# Design review: an antibody Fv against a type II restriction endonuclease

The target was a type II restriction endonuclease from Enterobacterales.

Target sequence: MKAQNLKTACIKTLSKSELYDQREFNGVTALKNILGDENRVIETTFILRGSNVSCNASVTWYDARESHETRSEFRLYYESNPITELAVPGDNIVIGFDKKNIFTCILFKTNDEEHQGLIEQWTQIY

Starting Fv, numbered sequentially along each chain: VH: QVQLVQSGAEVKKPGASVKVSCKASGYTFTDYDIHWVRQAPGQGLEWVGWIIVRINLTFYAQKFRGRVTMTRDTSISTAYMELSRLRSDDTAVYYCARAEDTATAFIPHYWGRGTLVTVSS VL: QAVLTQPPSVSGAPGQRVTISCTGSSSNIGAGNFVHWYQQLPGTAPKLLIYGNNNRPSGVPDRFSGSKSGTSASLAITGLQAEDEADYYCQSLDQSLNGAVFGGGTQLTVL

The predicted pose of the binder on its target:
Amino acid sequence: MKAQNLKTACIKTLSKSELYDQREFNGVTALKNILGDENRVIETTFILRGSNVSCNASVTWYDARESHETRSEFRLYYESNPITELAVPGDNIVIGFDKKNIFTCILFKTNDEEHQGLIEQWTQIY
Amino acid sequence: QVQLVQSGAEVKKPGASVKVSCKASGYTFTDYDIHWVRQAPGQGLEWVGWIIVRINLTFYAQKFRGRVTMTRDTSISTAYMELSRLRSDDTAVYYCARAEDTATAFIPHYWGRGTLVTVSS
Amino acid sequence: QAVLTQPPSVSGAPGQRVTISCTGSSSNIGAGNFVHWYQQLPGTAPKLLIYGNNNRPSGVPDRFSGSKSGTSASLAITGLQAEDEADYYCQSLDQSLNGAVFGGGTQLTVL
């Protein structure tokens, strides 16, 4: 049901490293299918599911190994914002484009009815 | 108090390079990005580029690509903009500006006082 | 040449309402990107006035307001005062340039 509000999306359970150490999500096939393979900055809507709280912030999709001759490693860096400041390890995040092509990140707290449990790897949803 | 203190005015000849510094204080330097914006005399604001300080990633306006380099030294909370192969139309005040922490990266909120770079033969 | 188009000048008498337009394209304002506004007093650095289309930073009077529709945005100033005489710039993200774009600026004169 929530995937119908996003055209192409993926989901993951947030780790301590992604939230506190790196403040970014590592790029894997699912994210690259959504964002491509070039550096870009995207104005993004962040939403806390189960509330009316939302904000807008930029995210940066970039190759962290851009200088490497043959290897690339894309990551999604996000700026600190009121929604991500509420995130803790164990929460789920859904990332994708909505029907108006606005890049959207939806935070699901562990106690939210729509929380899908532990999802260790970025998983495409529809 | 957030402060951005820029280096002093510079006079350069065409073909030279200039490196402008922007020392930050009053906040955690690596938590916020730095924009560089210039303003030629009597003209409007022109975005030069930006550095995402935490991950050391830069984006430059297309007209400056190949001539501009933005760097930072996190040990002294300082950002730098270097512009090479200077021309007379590079004469401008160059501002650094810190982004706002609760909004998009493209909201420069705290501005330095600017550095006048004059390019004349 | 500015990517966002603003009128070069506007004027108004004290107490009046003035508006400053900002016209973009499908790669910036028309892509759904936010519009921000800056005030620049003579001899000073720009000051953030409006962000995210219609939000005021702390310390900006509520007589300043912003709006966005389609590929255009507007800054409105009501109850015009002498200290409002300044240059005003709109700004947005441009997706094709992957960077910030400014309007050419509007000189507001208070008569």
């Amino acid at each position: 049901m929530k995937a119908q509000n996003l055209k192409t999306a993926c989901i993951k359970t947030l780790s301590k490293s992604e939230l506190y150490d790196q403040r970014e999500f590592n790029g894997v096939t699912a994210l690259k299918n959504i964002l491509g393979d070039e550096n870009r900055v995207i104005e993004t809507t962040f939403i806390l599911r189960g509330s009316n709280v939302s904000c807008n912030a930029s995210v940066t999709w970039y190759d962290a190994r851009e200088s490497h001759e043959t290897r690339s490693e894309f990551r999604l860096y996000y700026e600190s914002n009121p929604i991500t400041e509420l995130a803790v390890p164990g929460d789920n995040i859904v990332i994708g484009f909505d029907k108006k092509n606005i890049f959207t990140c939806i935070l699901f707290k562990t106690n939210d009815e729509e929380h899908q449990g532990l999802i260790e790897q970025w998983t495409q949803i529809y | 108090q957030v402060q951005l203190v820029q280096s002093g005015a510079e006079v350069k000849k065409p073909g030279a390079s200039v490196k402008v510094s922007c020392k930050a204080s009053g906040y955690t330097f690596t938590d916020y990005d730095i924009h560089w914006v210039r303003q030629a005399p009597g003209q409007g604001l022109e975005w030069v580029g930006w550095i995402i300080v935490r991950i050391n990633l830069t984006f430059y306006a297309q007209k400056f690509r190949g001539r501009v380099t933005m760097t930072r030294d996190t040990s002294i909370s300082t950002a730098y903009m270097e512009l090479s192969r200077l021309r007379s139309d590079d004469t401008a005040v160059y501002y650094c500006a810190r982004a706002e922490d609760t909004a998009t990266a493209f909201i420069p909120h705290y501005w330095g006082r600017g550095t006048l770079v004059t390019v004349s033969s | 040449q500015a990517v966002l188009t603003q009128p070069p000048s506007v004027s108004g008498a004290p107490g009046q309402r003035v508006t400053i337009s900002c016209t973009g394209s499908s790669s910036n304002i028309g892509a759904g990107n936010f519009v921000h506004w800056y005030q620049q007093l003579p001899g000073t650095a720009p000051k953030l006035l409006i962000y995210g289309n219609n939000n005021r930073p702390s310390g900006v009077p509520d007589r300043f307001s912003g709006s966005k529709s389609g590929t255009s945005a507007s800054l409105a100033i009501t109850g015009l005062q002498a200290e409002d005489e300044a240059d005003y710039y709109c700004q947005s993200l441009d997706q094709s340039l992957n960077g910030a774009v400014f309007g050419g600026g509007t000189q507001l004169t208070v008569l």

All structures and binding changes here were predicted by a computational model, and none was measured.

## 1. VH L57W/VL L93Y

Predicted binding after VH L57W/VL L93Y was much weaker than for the starting Fv, which remained the working design. VH Leu57 in CDR-H2 had rested against target Tyr62, and VL Leu93 in CDR-L3 against target Glu43. With both enlarged to aromatics, the Fv could not be placed reliably. Crowding is plausible, but either replacement could have been responsible.

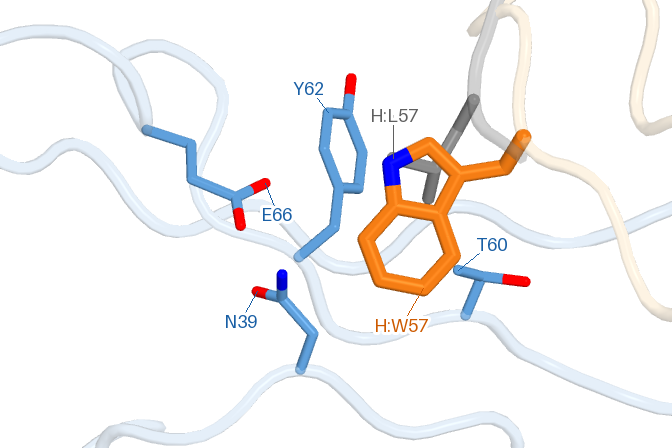
VH L57W near target Thr60 and Tyr62, with the old side chain gray, the new one orange and target residues blue. Here and below, any dashes link polar atoms that lie close in one sampled model; the description keeps to bonds found in a majority of the models.

## 2. VH I52F/T102V

VH I52F/T102V was modelled as strongly unfavorable for binding and was dropped. VH Ile52 in CDR-H2 had packed against target Thr60 and Tyr77, whereas VH Thr102 in CDR-H3 only grazed target Asn56. The candidate gave no dependable structure. The closer involvement of VH Ile52 made its replacement the likelier cause, although this pair alone could not establish that.

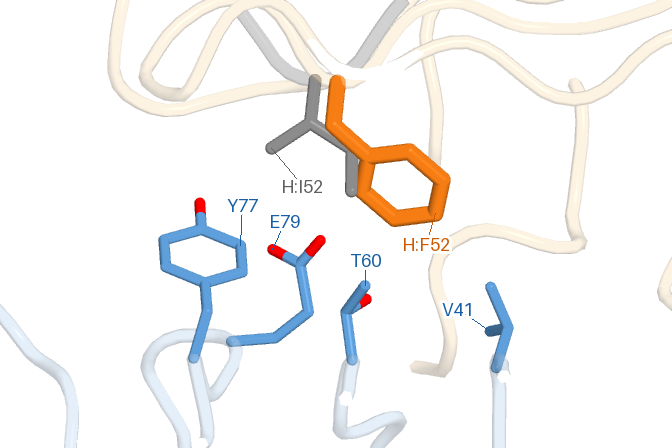
VH I52F with target Val41, Thr60, Tyr77 and Glu79.

## 3. VH I55Y

Under VH I55Y, computed affinity for the target fell sharply, so isoleucine stayed. VH Ile55 in CDR-H2 had lain against target Tyr62 and Tyr77. Aromatic rings can pack well together, but they need room and a suitable angle. No trustworthy arrangement emerged with the added tyrosine, suggesting that this site suited a compact aliphatic side chain better.

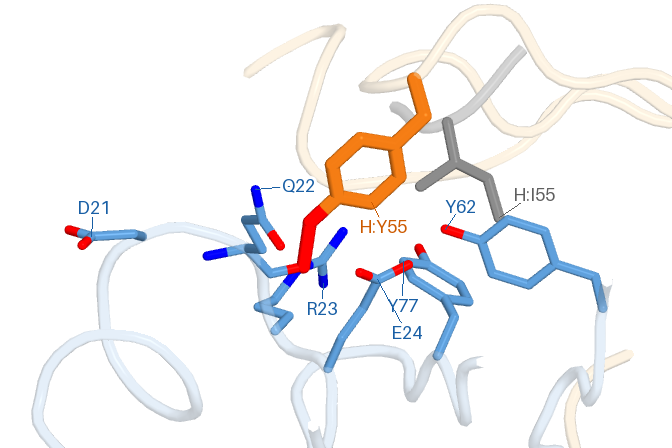
VH I55Y with target Asp21 through Glu24, Tyr62 and Tyr77.

## 4. VL F34L

Binding after VL F34L was predicted to be weaker, and the working design kept phenylalanine. VL Phe34 in CDR-L1 had contacted target Glu43 and Asn56, with its backbone hydrogen-bonded to that glutamate. Leucine offers the same backbone but lacks the broad, flat ring, which may have supported this packing. The new contacts were too uncertain to describe.

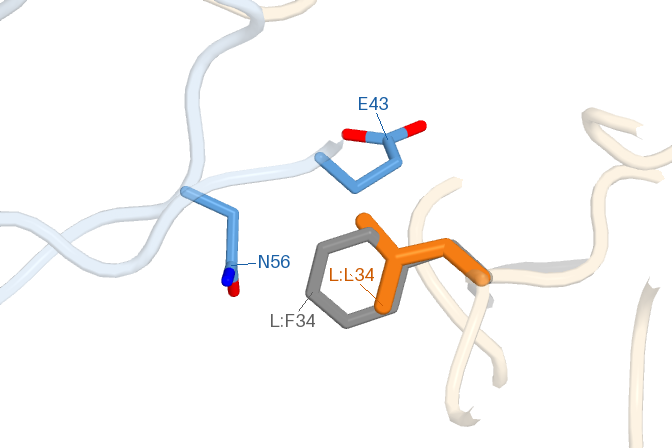
VL F34L beside target Glu43 and Asn56.

## 5. VH D31E/F59W

The prediction for VH D31E/F59W was highly unfavorable, and neither replacement was kept. VH Asp31 in CDR-H1 had only brushed target Arg23, while VH Phe59 in CDR-H2 covered target Asn39, Arg40, Val41 and Thr60. Tryptophan may have been too large for that patch, but the candidate had no reliable binding mode and the two effects were not separated.

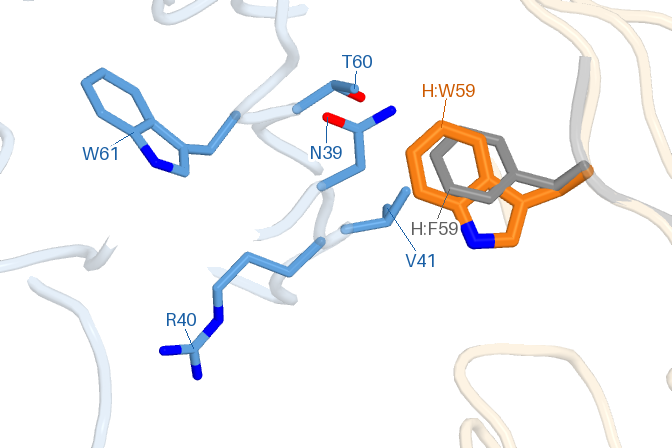
VH F59W with target Asn39, Arg40, Val41 and Thr60.

## 6. VH F106D

Under VH F106D, predicted affinity went down, and the candidate was set aside. VH Phe106 in CDR-H3 had made a hydrophobic contact with target Val41. The aspartate could not be positioned with confidence. It probably gave up that nonpolar packing and may also have brought a negative charge near target Glu43.

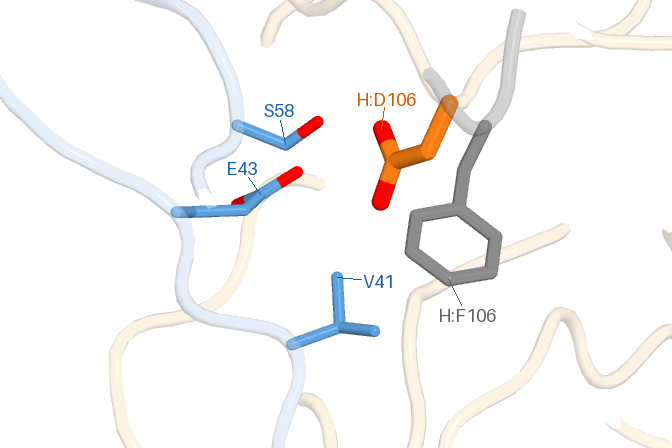
VH F106D with target Val41, Glu43 and Ser58.

## 7. VH I52F

Modelled binding after VH I52F alone was much weaker, leaving the working design unchanged. As in candidate 2, the packing of VH Ile52 against target Thr60 and Tyr77 gave way to an uncertain complex. This replacement was therefore enough for a large predicted loss without VH T102V. A rigid ring may not have fitted the space that isoleucine occupied.

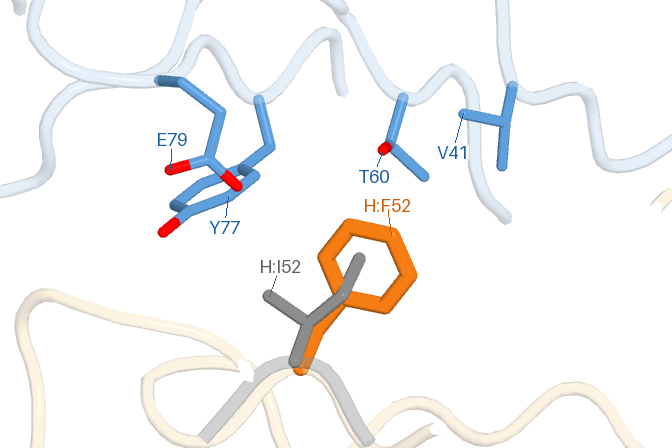
VH I52F near target Val41, Thr60, Tyr77 and Glu79.

## 8. VH F106Y

VH F106Y had essentially no effect on predicted binding and was not adopted. Where VH Phe106 had leaned on target Val41, tyrosine packed against target Glu43 and hydrogen-bonded to it. VL Asn98 also gained a hydrogen bond to the backbone of target Asn39. The polar gains may simply have balanced the lost hydrophobic contact and the cost of removing water from the hydroxyl.

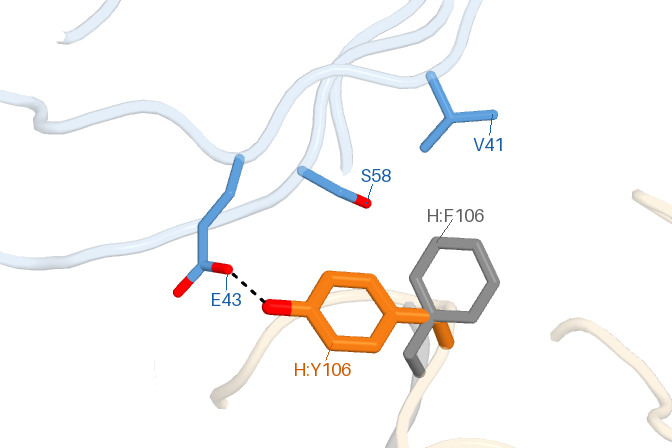
VH F106Y with target Val41, Glu43 and Ser58.

## 9. VL H36Y/N98T

Under VL H36Y/N98T, expected affinity dropped steeply, and the pair was discarded. VL His36 in CDR-L1 had made no persistent target contact, but VL Asn98 in CDR-L3 had hydrogen-bonded to the backbone of target Val41. No convincing complex resulted. Threonine may have been too short for that bond, or tyrosine may have disturbed the neighboring loops.

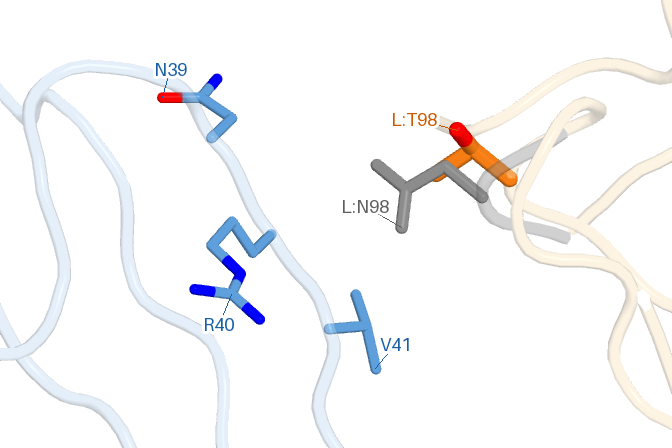
VL N98T with target Asn39, Arg40 and Val41.

## 10. VH I52Q

Binding after VH I52Q was computed to be weaker, so the starting Fv remained the working design. The loss was smaller than with phenylalanine, although the bound structure was again uncertain. Flexible glutamine may have been easier to accommodate, while its polar amide was a poor substitute for isoleucine against target Thr60 and Tyr77.

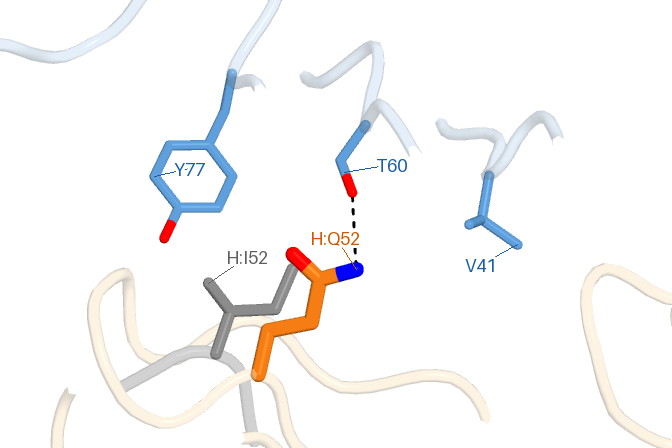
VH I52Q with target Val41, Thr60 and Tyr77.

## 11. VH A103G/F106M

VH A103G/F106M was predicted to be favorable and became the working design. VH Ala103 had only skimmed target Asn56, Ala57 and Glu79, whereas glycine formed a backbone-to-backbone hydrogen bond with target Ser58. At VH 106, packing against target Val41 gave way to light contact with target Val41, Glu43 and Ser58.

VH Thr104 also gained a hydrogen bond to the backbone of target Asn56, and VL Asn98 to that of target Asn39. Glycine's conformational freedom may have let CDR-H3 settle against the target strand, but neither replacement was tested alone.

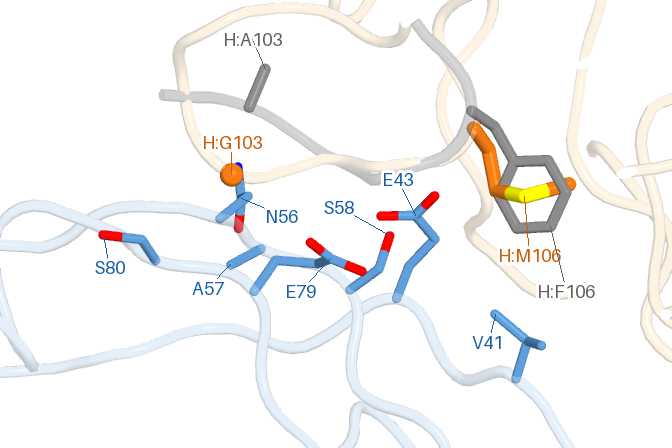
VH A103G/F106M with target Val41, Glu43, Asn56, Ala57, Ser58 and Glu79.

## 12. VH T104N

Under VH T104N, predicted affinity rose greatly, and the replacement was carried forward. VH Thr104 had hydrogen-bonded to the backbone of target Asn56. Asparagine instead bonded to target Glu43 and Asn56 and packed against target Glu43 and Ala57. Its amide reaches farther than threonine's hydroxyl and has separate donor and acceptor atoms, which probably helped it bridge these polar residues.

Nearby, VH Met106 settled onto target Val41, and the backbone of VL Phe34 regained its hydrogen bond to target Glu43.

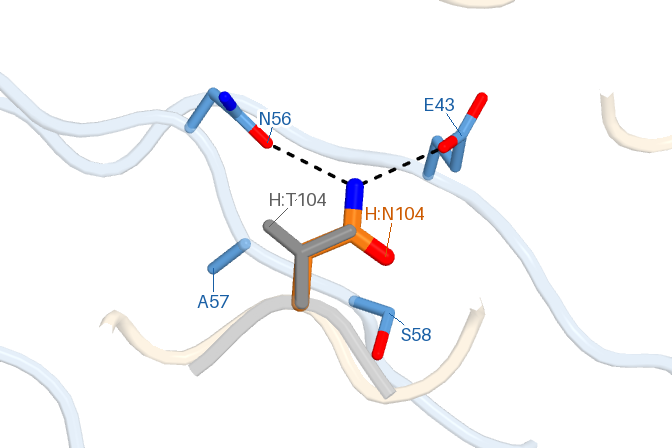
VH T104N with target Glu43, Asn56, Ala57 and Ser58.

## 13. VH M106F/P108I

Predicted binding after VH M106F/P108I was stronger, and both replacements entered the working design. The restored VH Phe106 lay against target Val41, as methionine had, while neither proline nor isoleucine at VH 108 touched the target consistently.

VH Phe59 gained packing with target Val41 and lost it with target Arg40, and VL Asn33 came against target Glu43. The backbone hydrogen bond from VH Asp31 to target Arg23 disappeared, as did packing between VH Asn104 and target Ala57. These mixed changes did not explain the gain. Removing proline may have relaxed CDR-H3, but its contribution was not isolated.

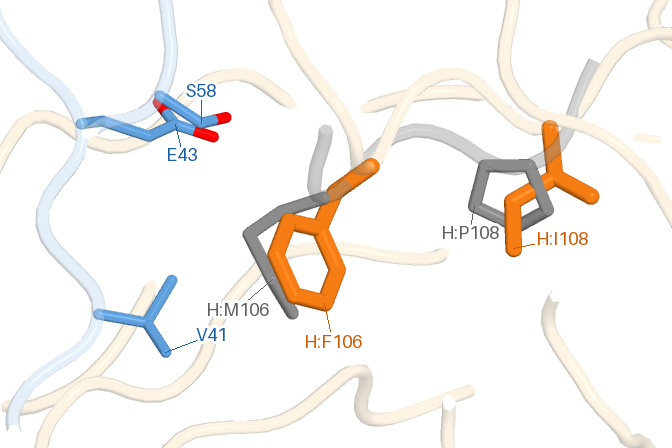
VH M106F/P108I with target Val41, Glu43 and Ser58.

## 14. VH I52R/N104V

VH I52R/N104V was computed to be very unfavorable and was not retained. VH Arg52 kept isoleucine's contact with target Tyr77, exchanged packing against target Thr60 for a hydrogen bond, and formed a salt bridge with target Glu79. VH Val104 rested against target Asn56 but lacked asparagine's hydrogen bonds to that residue and target Glu43. VH Ala105 also lost its packing with target Glu79.

The salt bridge apparently could not offset the missing amide, the cost of accommodating arginine, or both.

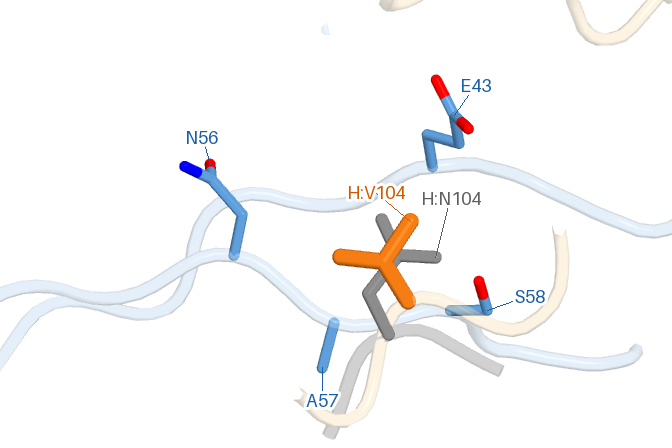
VH N104V with target Glu43, Asn56, Ala57 and Ser58.

## 15. VH T102S/N104T

Under VH T102S/N104T, modelled affinity went down sharply, and the working design stood. VH Thr102 had lightly touched target Asn56 and Ser80 through Pro82, while serine grazed only target Ser80. At VH 104, the hydrogen bonds to target Glu43 and Asn56 gave way to glancing contacts. A new backbone-to-backbone bond between VH Gly103 and target Ser80 did not compensate. Given candidate 12, losing asparagine was the likelier cause, though VH T102S may have contributed.

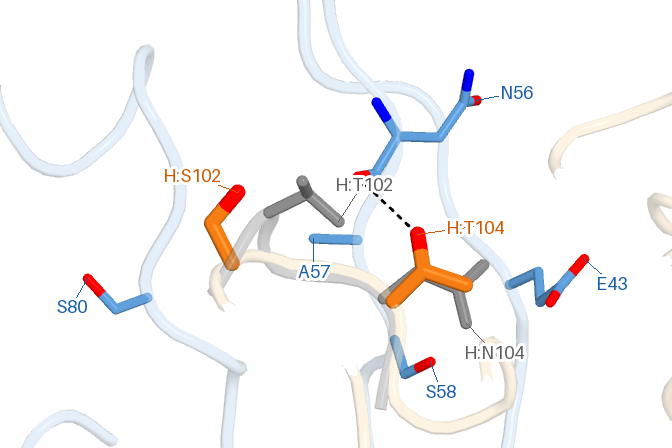
VH T102S/N104T with target Glu43, Asn56, Ala57, Ser58 and Ser80.

## The best design and what the target favors

Candidate 13 was the best overall, with much stronger predicted binding than the starting Fv, from which it differed by VH A103G/T104N/P108I.

Final sequences: VH: QVQLVQSGAEVKKPGASVKVSCKASGYTFTDYDIHWVRQAPGQGLEWVGWIIVRINLTFYAQKFRGRVTMTRDTSISTAYMELSRLRSDDTAVYYCARAEDTGNAFIIHYWGRGTLVTVSS VL: QAVLTQPPSVSGAPGQRVTISCTGSSSNIGAGNFVHWYQQLPGTAPKLLIYGNNNRPSGVPDRFSGSKSGTSASLAITGLQAEDEADYYCQSLDQSLNGAVFGGGTQLTVL

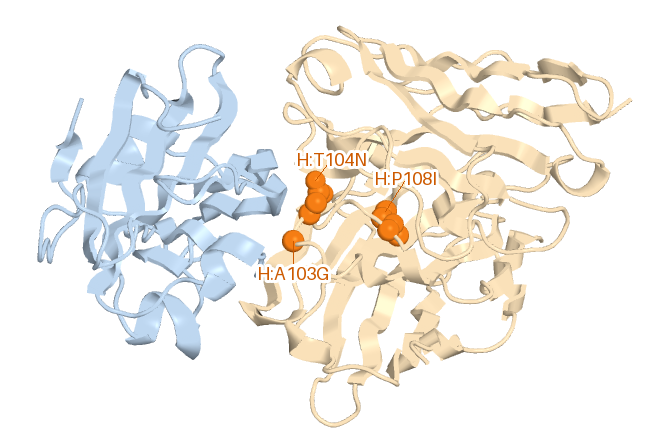
The whole final complex, with the target pale blue, the Fv pale orange and side chains that differ from the start as orange spheres.

In CDR-H3, the predictions most clearly favored asparagine at VH 104, bonded to target Glu43 and Asn56. VH Gly103, against target Ser58, and VH Ile108 each belonged to a favorable pair, so their individual value remained uncertain. VH 106, beside target Val41, accommodated large uncharged side chains: phenylalanine, tyrosine or, alongside VH Gly103, methionine.

In CDR-H2, the predictions favored compact, hydrophobic isoleucines at VH 52 and 55 against target Thr60, Tyr62 and Tyr77, with VH Trp50, Leu57 and Phe59 extending the nonpolar surface. In VL, they favored the ring of Phe34 beside target Asn56. VL Leu93 packed along target Val41 through Glu43, and the VL Asn98 amide bonded to the target backbone at Asn39 and Val41.

The single replacements to avoid, by these predictions, were aromatics at VH 52 or 55, glutamine at VH 52, aspartate at VH 106 and leucine at VL 34. Every pair that enlarged VH Leu57, VH Phe59 or VL Leu93, or removed VL Asn98 or VH Asn104, was also strongly disfavored.